Mutating a minibinder against a bacterial methyltransferase

The binder covered the exposed edge of a beta sheet, the hydrophobic face beside it and several neighboring loops on a SAM-dependent methyltransferase from Bacilli.

Target sequence: EEGEVIALIKPQFEAGREAVGKNGIVRDAQTHQKILEDILSFAAQGGYDVLEVSYSPITGGEGNIEFLAHLRKVPESGTINSAINMAEVVSNAHEQFDHK

Starting binder, 85 residues: EYFEISAEEDGRRYSRRLPKNAEGLQELMRRVLRVLERIIGRRAVFSARMIVVVIKKSGRVVAFVIDENGNVRRFDLSFREIFRQ

A model of the two together, with the target as the first chain:
Amino acid sequence: EEGEVIALIKPQFEAGREAVGKNGIVRDAQTHQKILEDILSFAAQGGYDVLEVSYSPITGGEGNIEFLAHLRKVPESGTINSAINMAEVVSNAHEQFDHK
Amino acid sequence: EYFEISAEEDGRRYSRRLPKNAEGLQELMRRVLRVLERIIGRRAVFSARMIVVVIKKSGRVVAFVIDENGNVRRFDLSFREIFRQ
């Protein structure tokens, strides 16, 4: 059974306690990038190719930046598409949503 | 390239294509979240740890909601609800 998978990644639920310091909102770009890399590496080890990553155009209920990943199931370990620039995705998200 | 979403409902065939790019991902997820809000409420959607959308080879859409405790619920979503204006 094959299918295309789109996952909504919510950093506030993945960051753990050390990154939660400002109303439970994860705003640090380096933290966002690390969470994204960790989650996508985990998905690849779990047998999914990671084909594309983007930010969600809609923040979560408390203004959290969220991300979208396009995944595809594969027989063994998957790979992350080398064309994906995770730092750029995070940077673009912050340009759209960051406030002073 | 395109995601092909299709279904037969009430004797009619429905089909929609969404581009396999950031815009297509965003549109599909936005629509799915709207449908889920009707089913389980806005609070449950916002508090979910993860939401996963699967487009099956048939073109049907299934959503999985993983709550804060790790419990998973499956929703087989109607084409007409997803693409309702």

All structures and effects described here were predicted by computation, and none was measured. Each mutant was compared with the parent sequence, the best design up to that point. Binder residues are identified by position, while names such as I6 always denote target residues.

The first mutant combined L to M at position 25 with I to R at position 51. Its predicted affinity for the target decreased. Methionine kept the leucine's contacts and added E52, but arginine brought a positive charge close to the target's K10. Two binder backbone hydrogen bonds to K10 disappeared, suggesting that repulsion disturbed this region.

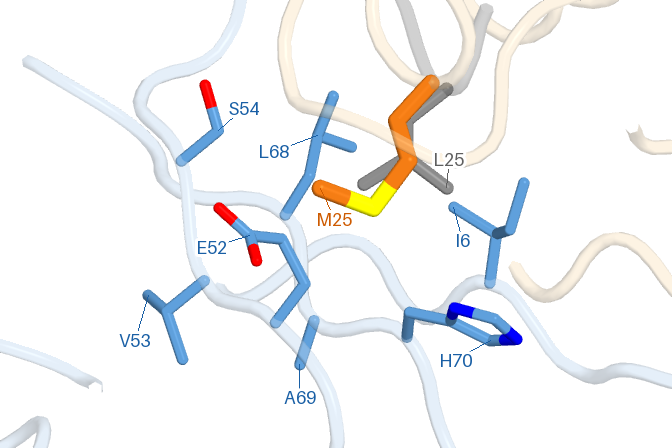
L to M at position 25 near target I6, E52, L68 and H70, with the old side chain gray, the new one orange and target residues blue. Each close-up shows one of several predicted models, with close polar atoms joined by dashes; only those that persist from model to model count as bonds in the text.

With K to M at position 20, F to R at 46, K to R at 56 and E to Q at 68 in place, predicted binding was stronger. The loop lysine at 20 had formed a salt bridge with the target's E4 but lay near the positive R72. Methionine packed against E4 and H70 without that conflict, and glutamine at 68 gained contact with F13. Either could have helped, and all four swaps entered the parent sequence.

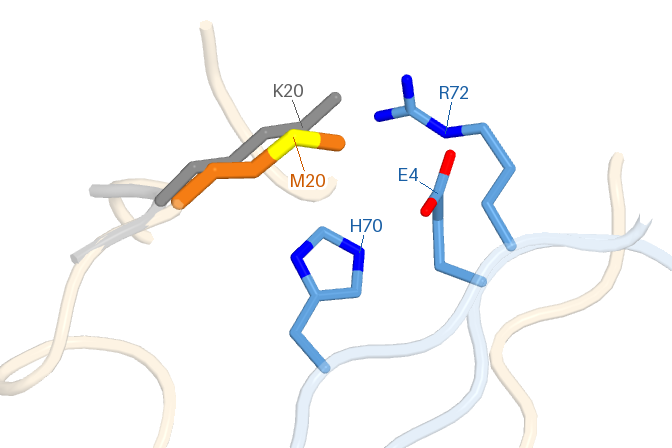
K to M at position 20, with target E4, H70 and R72.

With F to R at position 3, A to Y at 22, R to K at 49 and I to V at 51, the computed affinity fell. The ring at 3, in the binder's first strand, had rested on E4, I6 and H70. Arginine paired with E4 but left the other two and approached R72, which a new hydrogen bond from position 22 to Y55 apparently could not offset.

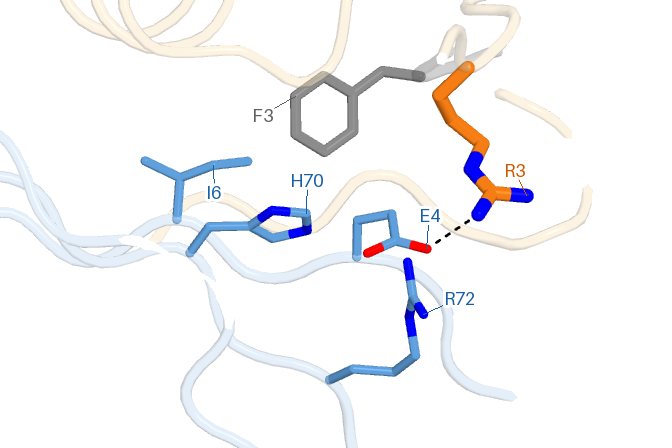
F to R at position 3, with target E4, I6, H70 and R72.

Following F to Y at position 3, M to V at 20, V to A at 52 and K to S at 57, the modeled complex was less stable. Tyrosine hydrogen-bonded to the target's H70 but lost I6, while valine seemed too short to preserve the methionine's packing.

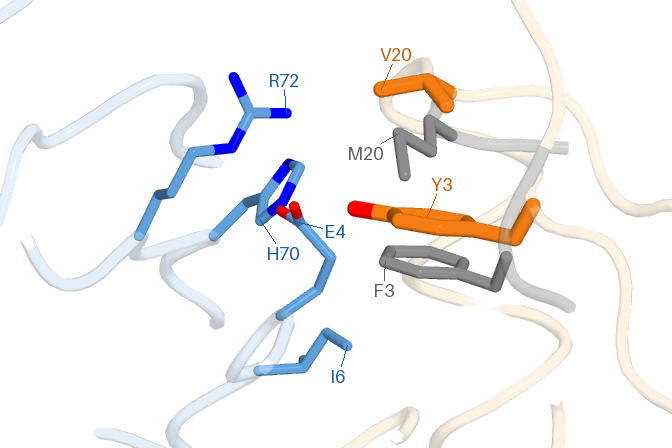
F to Y at position 3 and M to V at 20, with target E4, I6 and H70.

When L to Q at position 28, M to E at 29, R to F at 30 and V to N at 53 were modeled, the complex was destabilized. Methionine at 29 had reached from the binder's first helix to I6, L8 and L68. Glutamate retained only L68, and its charge was probably ill suited to this greasy patch.

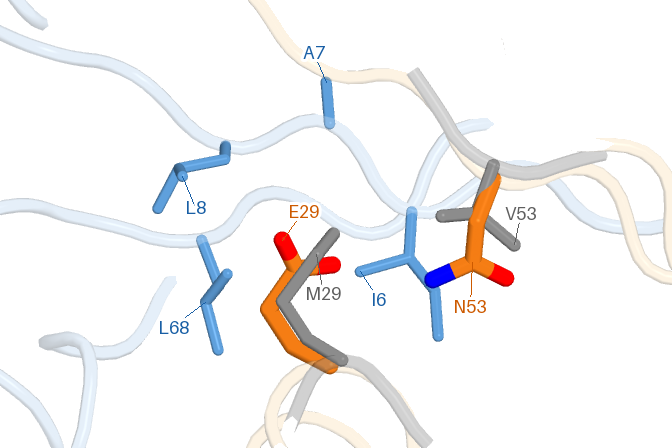
M to E at position 29 and V to N at 53, with target I6, L8 and L68.

The mutant with L to T at position 25 and R to E at 74 had increased predicted affinity. The smaller threonine kept I6 and L68 but gave up E52 and H70, and position 74 had no lasting target contact before or after. The contacts did not explain the gain. Both swaps were carried forward.

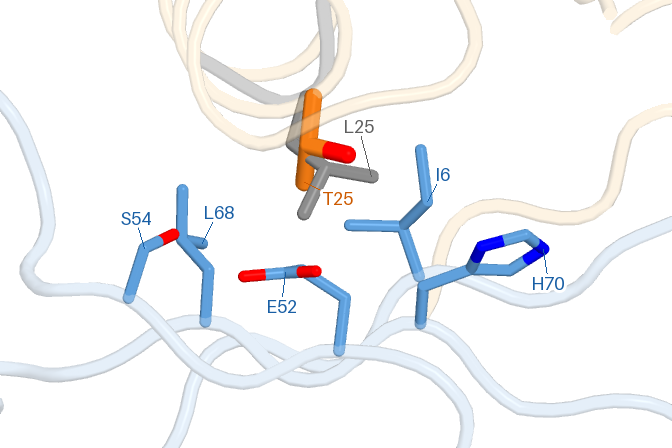
L to T at position 25, with target I6, E52, L68 and H70.

With S to T at position 47, I to N at 55 and K to R at 57, binding was predicted to be much weaker. Position 55, in the binder's third strand, lost its backbone hydrogen bonds to G3 and E4, and position 57 traded one to E1 for a salt bridge with E2. Asparagine favors strands less than isoleucine does and may have loosened the pairing between the proteins.

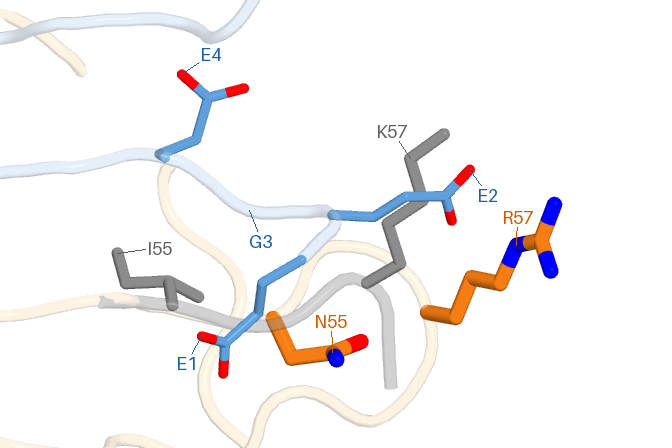
I to N at position 55 and K to R at 57, with target E1 through E4.

With F to Y at position 3, L to I at 28 and F to L at 75, the computed affinity rose. This time tyrosine preserved contact with E4, I6 and H70. Isoleucine packed against I6, which leucine had only grazed, and the methionine at 29 gained I58, while position 75 stayed off the interface. Fuller hydrophobic coverage was a plausible cause, and all three swaps joined the parent sequence.

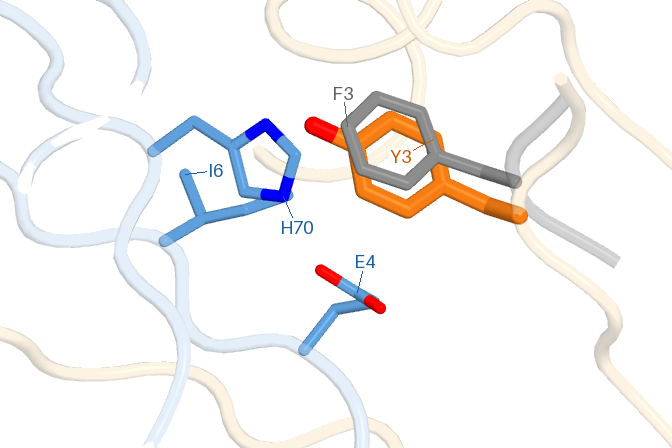
F to Y at position 3, with target E4, I6 and H70.

Following Y to S at position 3, S to Q at 47, R to I at 56 and Q to A at 68, the predicted complex was far less stable. Serine scarcely reached the target's E4 and left I6 and H70 altogether. The other swaps changed their own contacts little, pointing toward the missing ring.

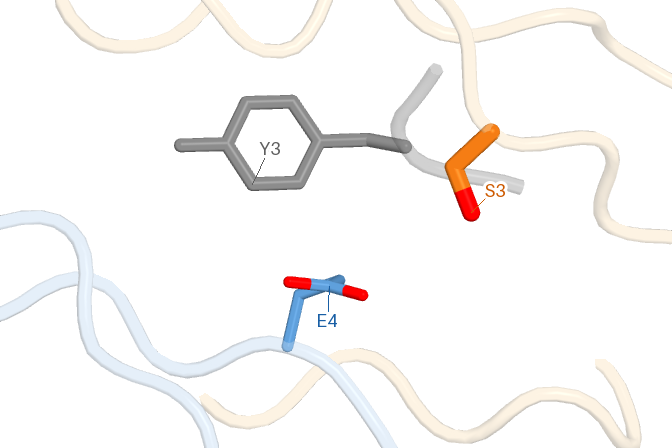
Y to S at position 3 near target E4, with the old binder laid onto the new pose.

When Y to W at position 3, L to M at 33 and S to K at 47 were modeled, the complex was greatly destabilized. All three positions kept their partners, but position 20 lost E4, 25 lost L68 and 29 lost I58. The bulky tryptophan may have displaced nearby side chains.

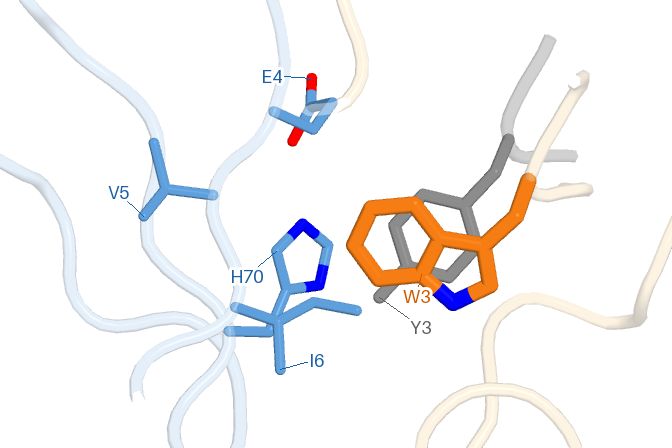
Y to W at position 3, with target E4, I6 and H70.

For M to N at position 20, M to W at 29, R to Y at 46 and V to K at 54, predicted affinity decreased. Asparagine lost E4 and only brushed H70. Tryptophan held L8 and L68 but lost I6 and I58, suggesting that a rigid ring followed this surface less well than flexible methionine.

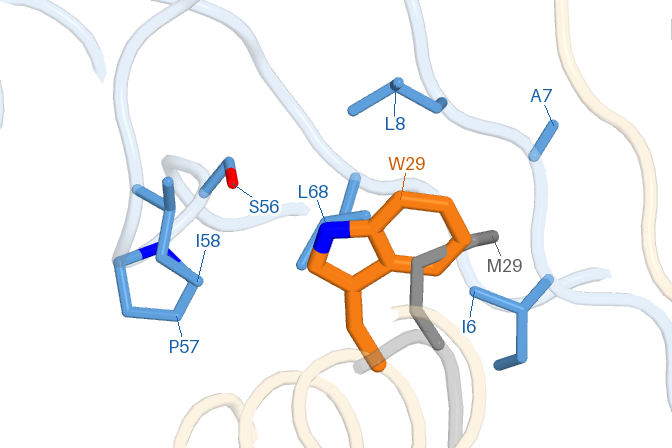
M to W at position 29, with target I6, L8, I58 and L68.

With Y to E at position 3, A to M at 22, I to M at 28 and K to I at 57 in place, modeled binding was much weaker. Glutamate made no lasting contact, perhaps repelled by the target's E4. The binder shifted, and although methionine at 22 found new partners, position 20 lost both E4 and H70.

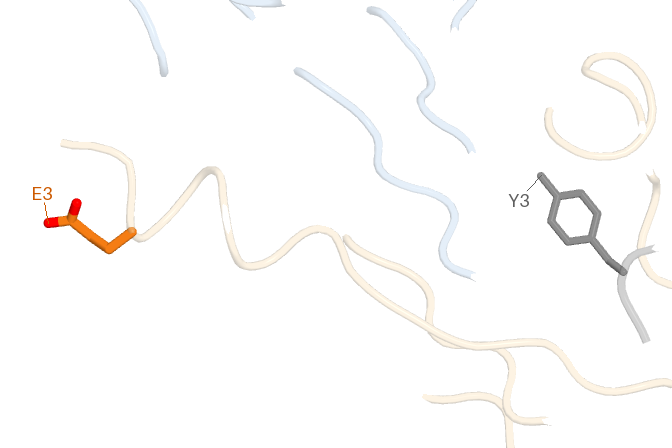
Y to E at position 3, with the old binder laid onto the new pose and no target residue close enough to draw.

With R to A at position 30, S to G at 47 and I to Y at 55, the expected affinity fell sharply. Alanine could not reach the target's I58 as arginine had. Tyrosine kept the backbone bond to E4 but lost that to G3, so both helix packing and strand pairing appeared to suffer.

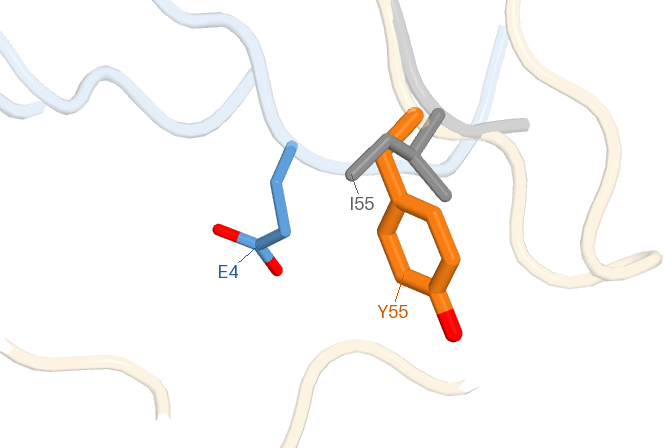
I to Y at position 55, with target E4.

Following Y to F at position 3 and R to H at 49, the computed complex was less stable. Phenylalanine touched the same target residues as tyrosine, and histidine kept F13 and E14 while adding a hydrogen bond to E14. Position 54 lost E2, but the contacts offered no clear explanation.

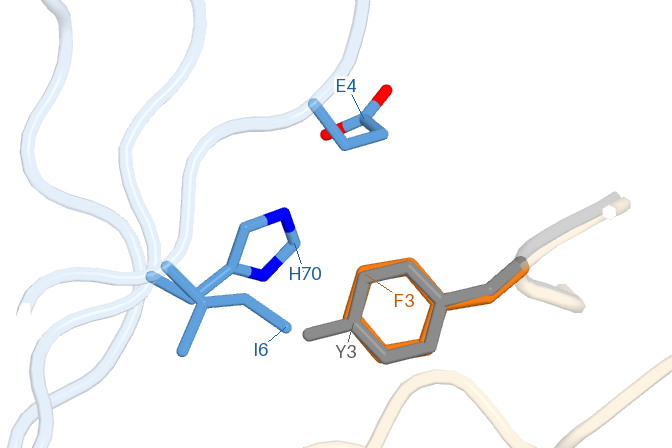
Y to F at position 3, with target E4, I6 and H70.

When Q to Y at position 26, I to H at 55 and K to A at 57 were modeled, the complex was strongly destabilized. The new tyrosine added I58 to its contacts with P57 and L68. However, position 55 lost its bond to G3 and position 3 lost E4 and I6, which probably outweighed that gain.

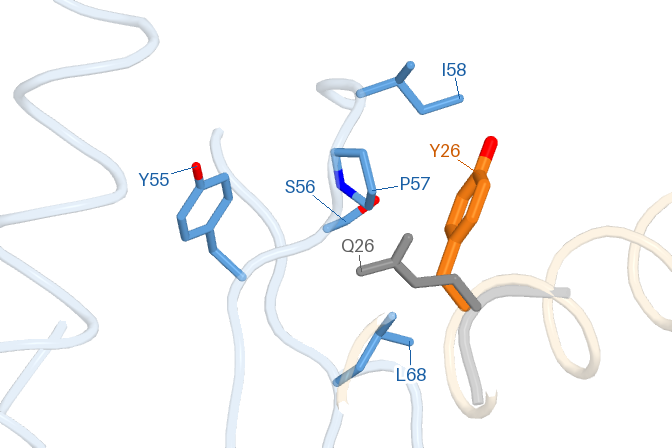
Q to Y at position 26, with target P57, I58 and L68.

The mutant with S to E at position 6 and M to K at 20 showed a large decrease in predicted affinity. Position 6 stayed clear of the target. Lysine restored the salt bridge with E4 along with the proximity to R72, again suggesting that a positive charge here cost more than it returned.

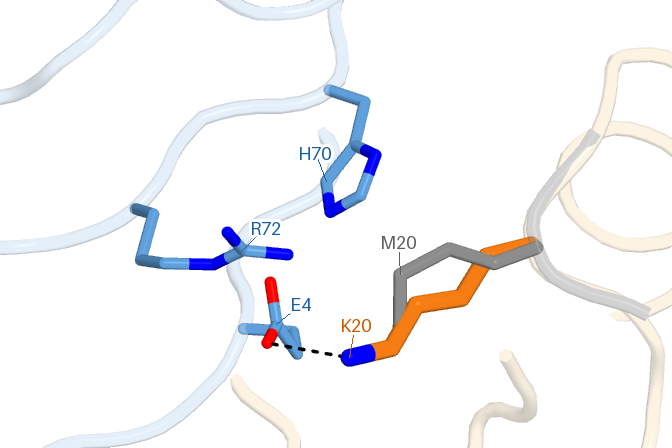
M to K at position 20, with target E4, H70 and R72.

With V to A at position 45, R to H at 49 and K to F at 57 in place, predicted binding was far weaker. Position 45 lost its backbone hydrogen bond to K10, histidine lost E14, and phenylalanine replaced a backbone bond to E1 with packing on E2 and G3. Both ends of the paired strand thus seemed less secure.

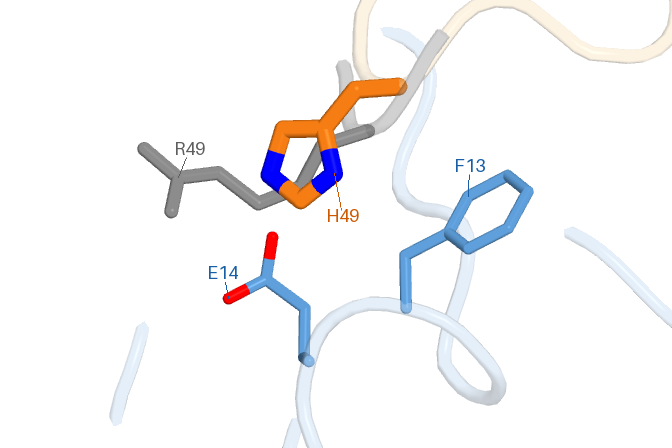
R to H at position 49, with target F13 and E14.

With M to S at position 29 and A to G at 48, the modeled affinity fell steeply. Glycine preserved the backbone bond to the target's K10, whereas serine abandoned I6, L8 and I58 and kept only L68. Lost hydrophobic packing was the likelier cause.

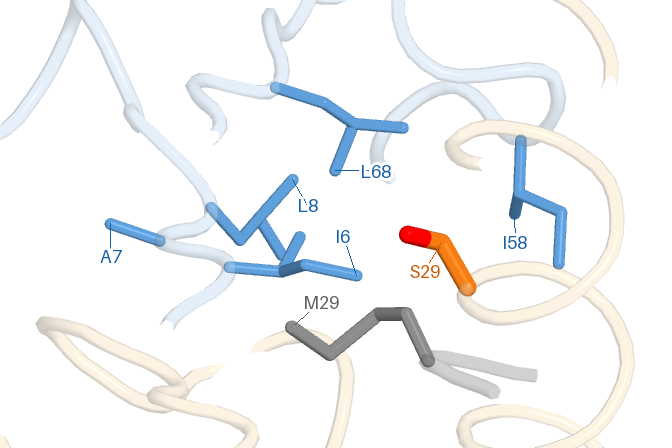
M to S at position 29, with target I6, L8, I58 and L68.

The best design was the parent sequence produced by the eighth mutant, with far stronger predicted binding than the start and a confidently modeled interface.

Final sequence: EYYEISAEEDGRRYSRRLPMNAEGTQEIMRRVLRVLERIIGRRAVRSARMIVVVIRKSGRVVAFVIDQNGNVRELDLSFREIFRQ

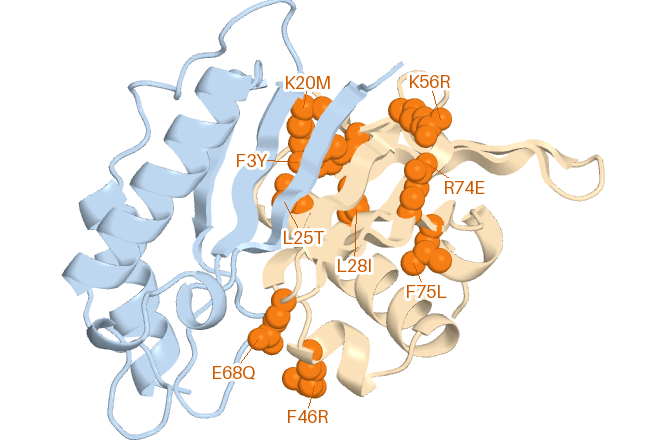
The final complex, with the target pale blue, the binder pale orange and side chains that differ from the start as orange spheres.

Although every swap was tested alongside others, the predictions favored a consistent arrangement. Binder positions 51, 53, 55 and 57 paired through their backbones with the target's edge from L8 to E1, with strand-forming isoleucine or valine at the first three and lysine at 57. Backbones at 45, 46 and 48 held K10, and arginine at 49 lay against F13 and E14. The patch of I6, L8, I58 and L68 favored flexible, hydrophobic methionine at 29, flanked by threonine at 25, isoleucine at 28, arginine at 30 and leucine at 33. Around E4 and H70, the preference was for a single aromatic ring at 3, tyrosine in the best design, and a long neutral side chain at 20. The predictions disfavored positive charge near R72 or K10, small, charged or oversized residues at 3 and 29, and swaps that frayed the strand pairing at 55 and 57.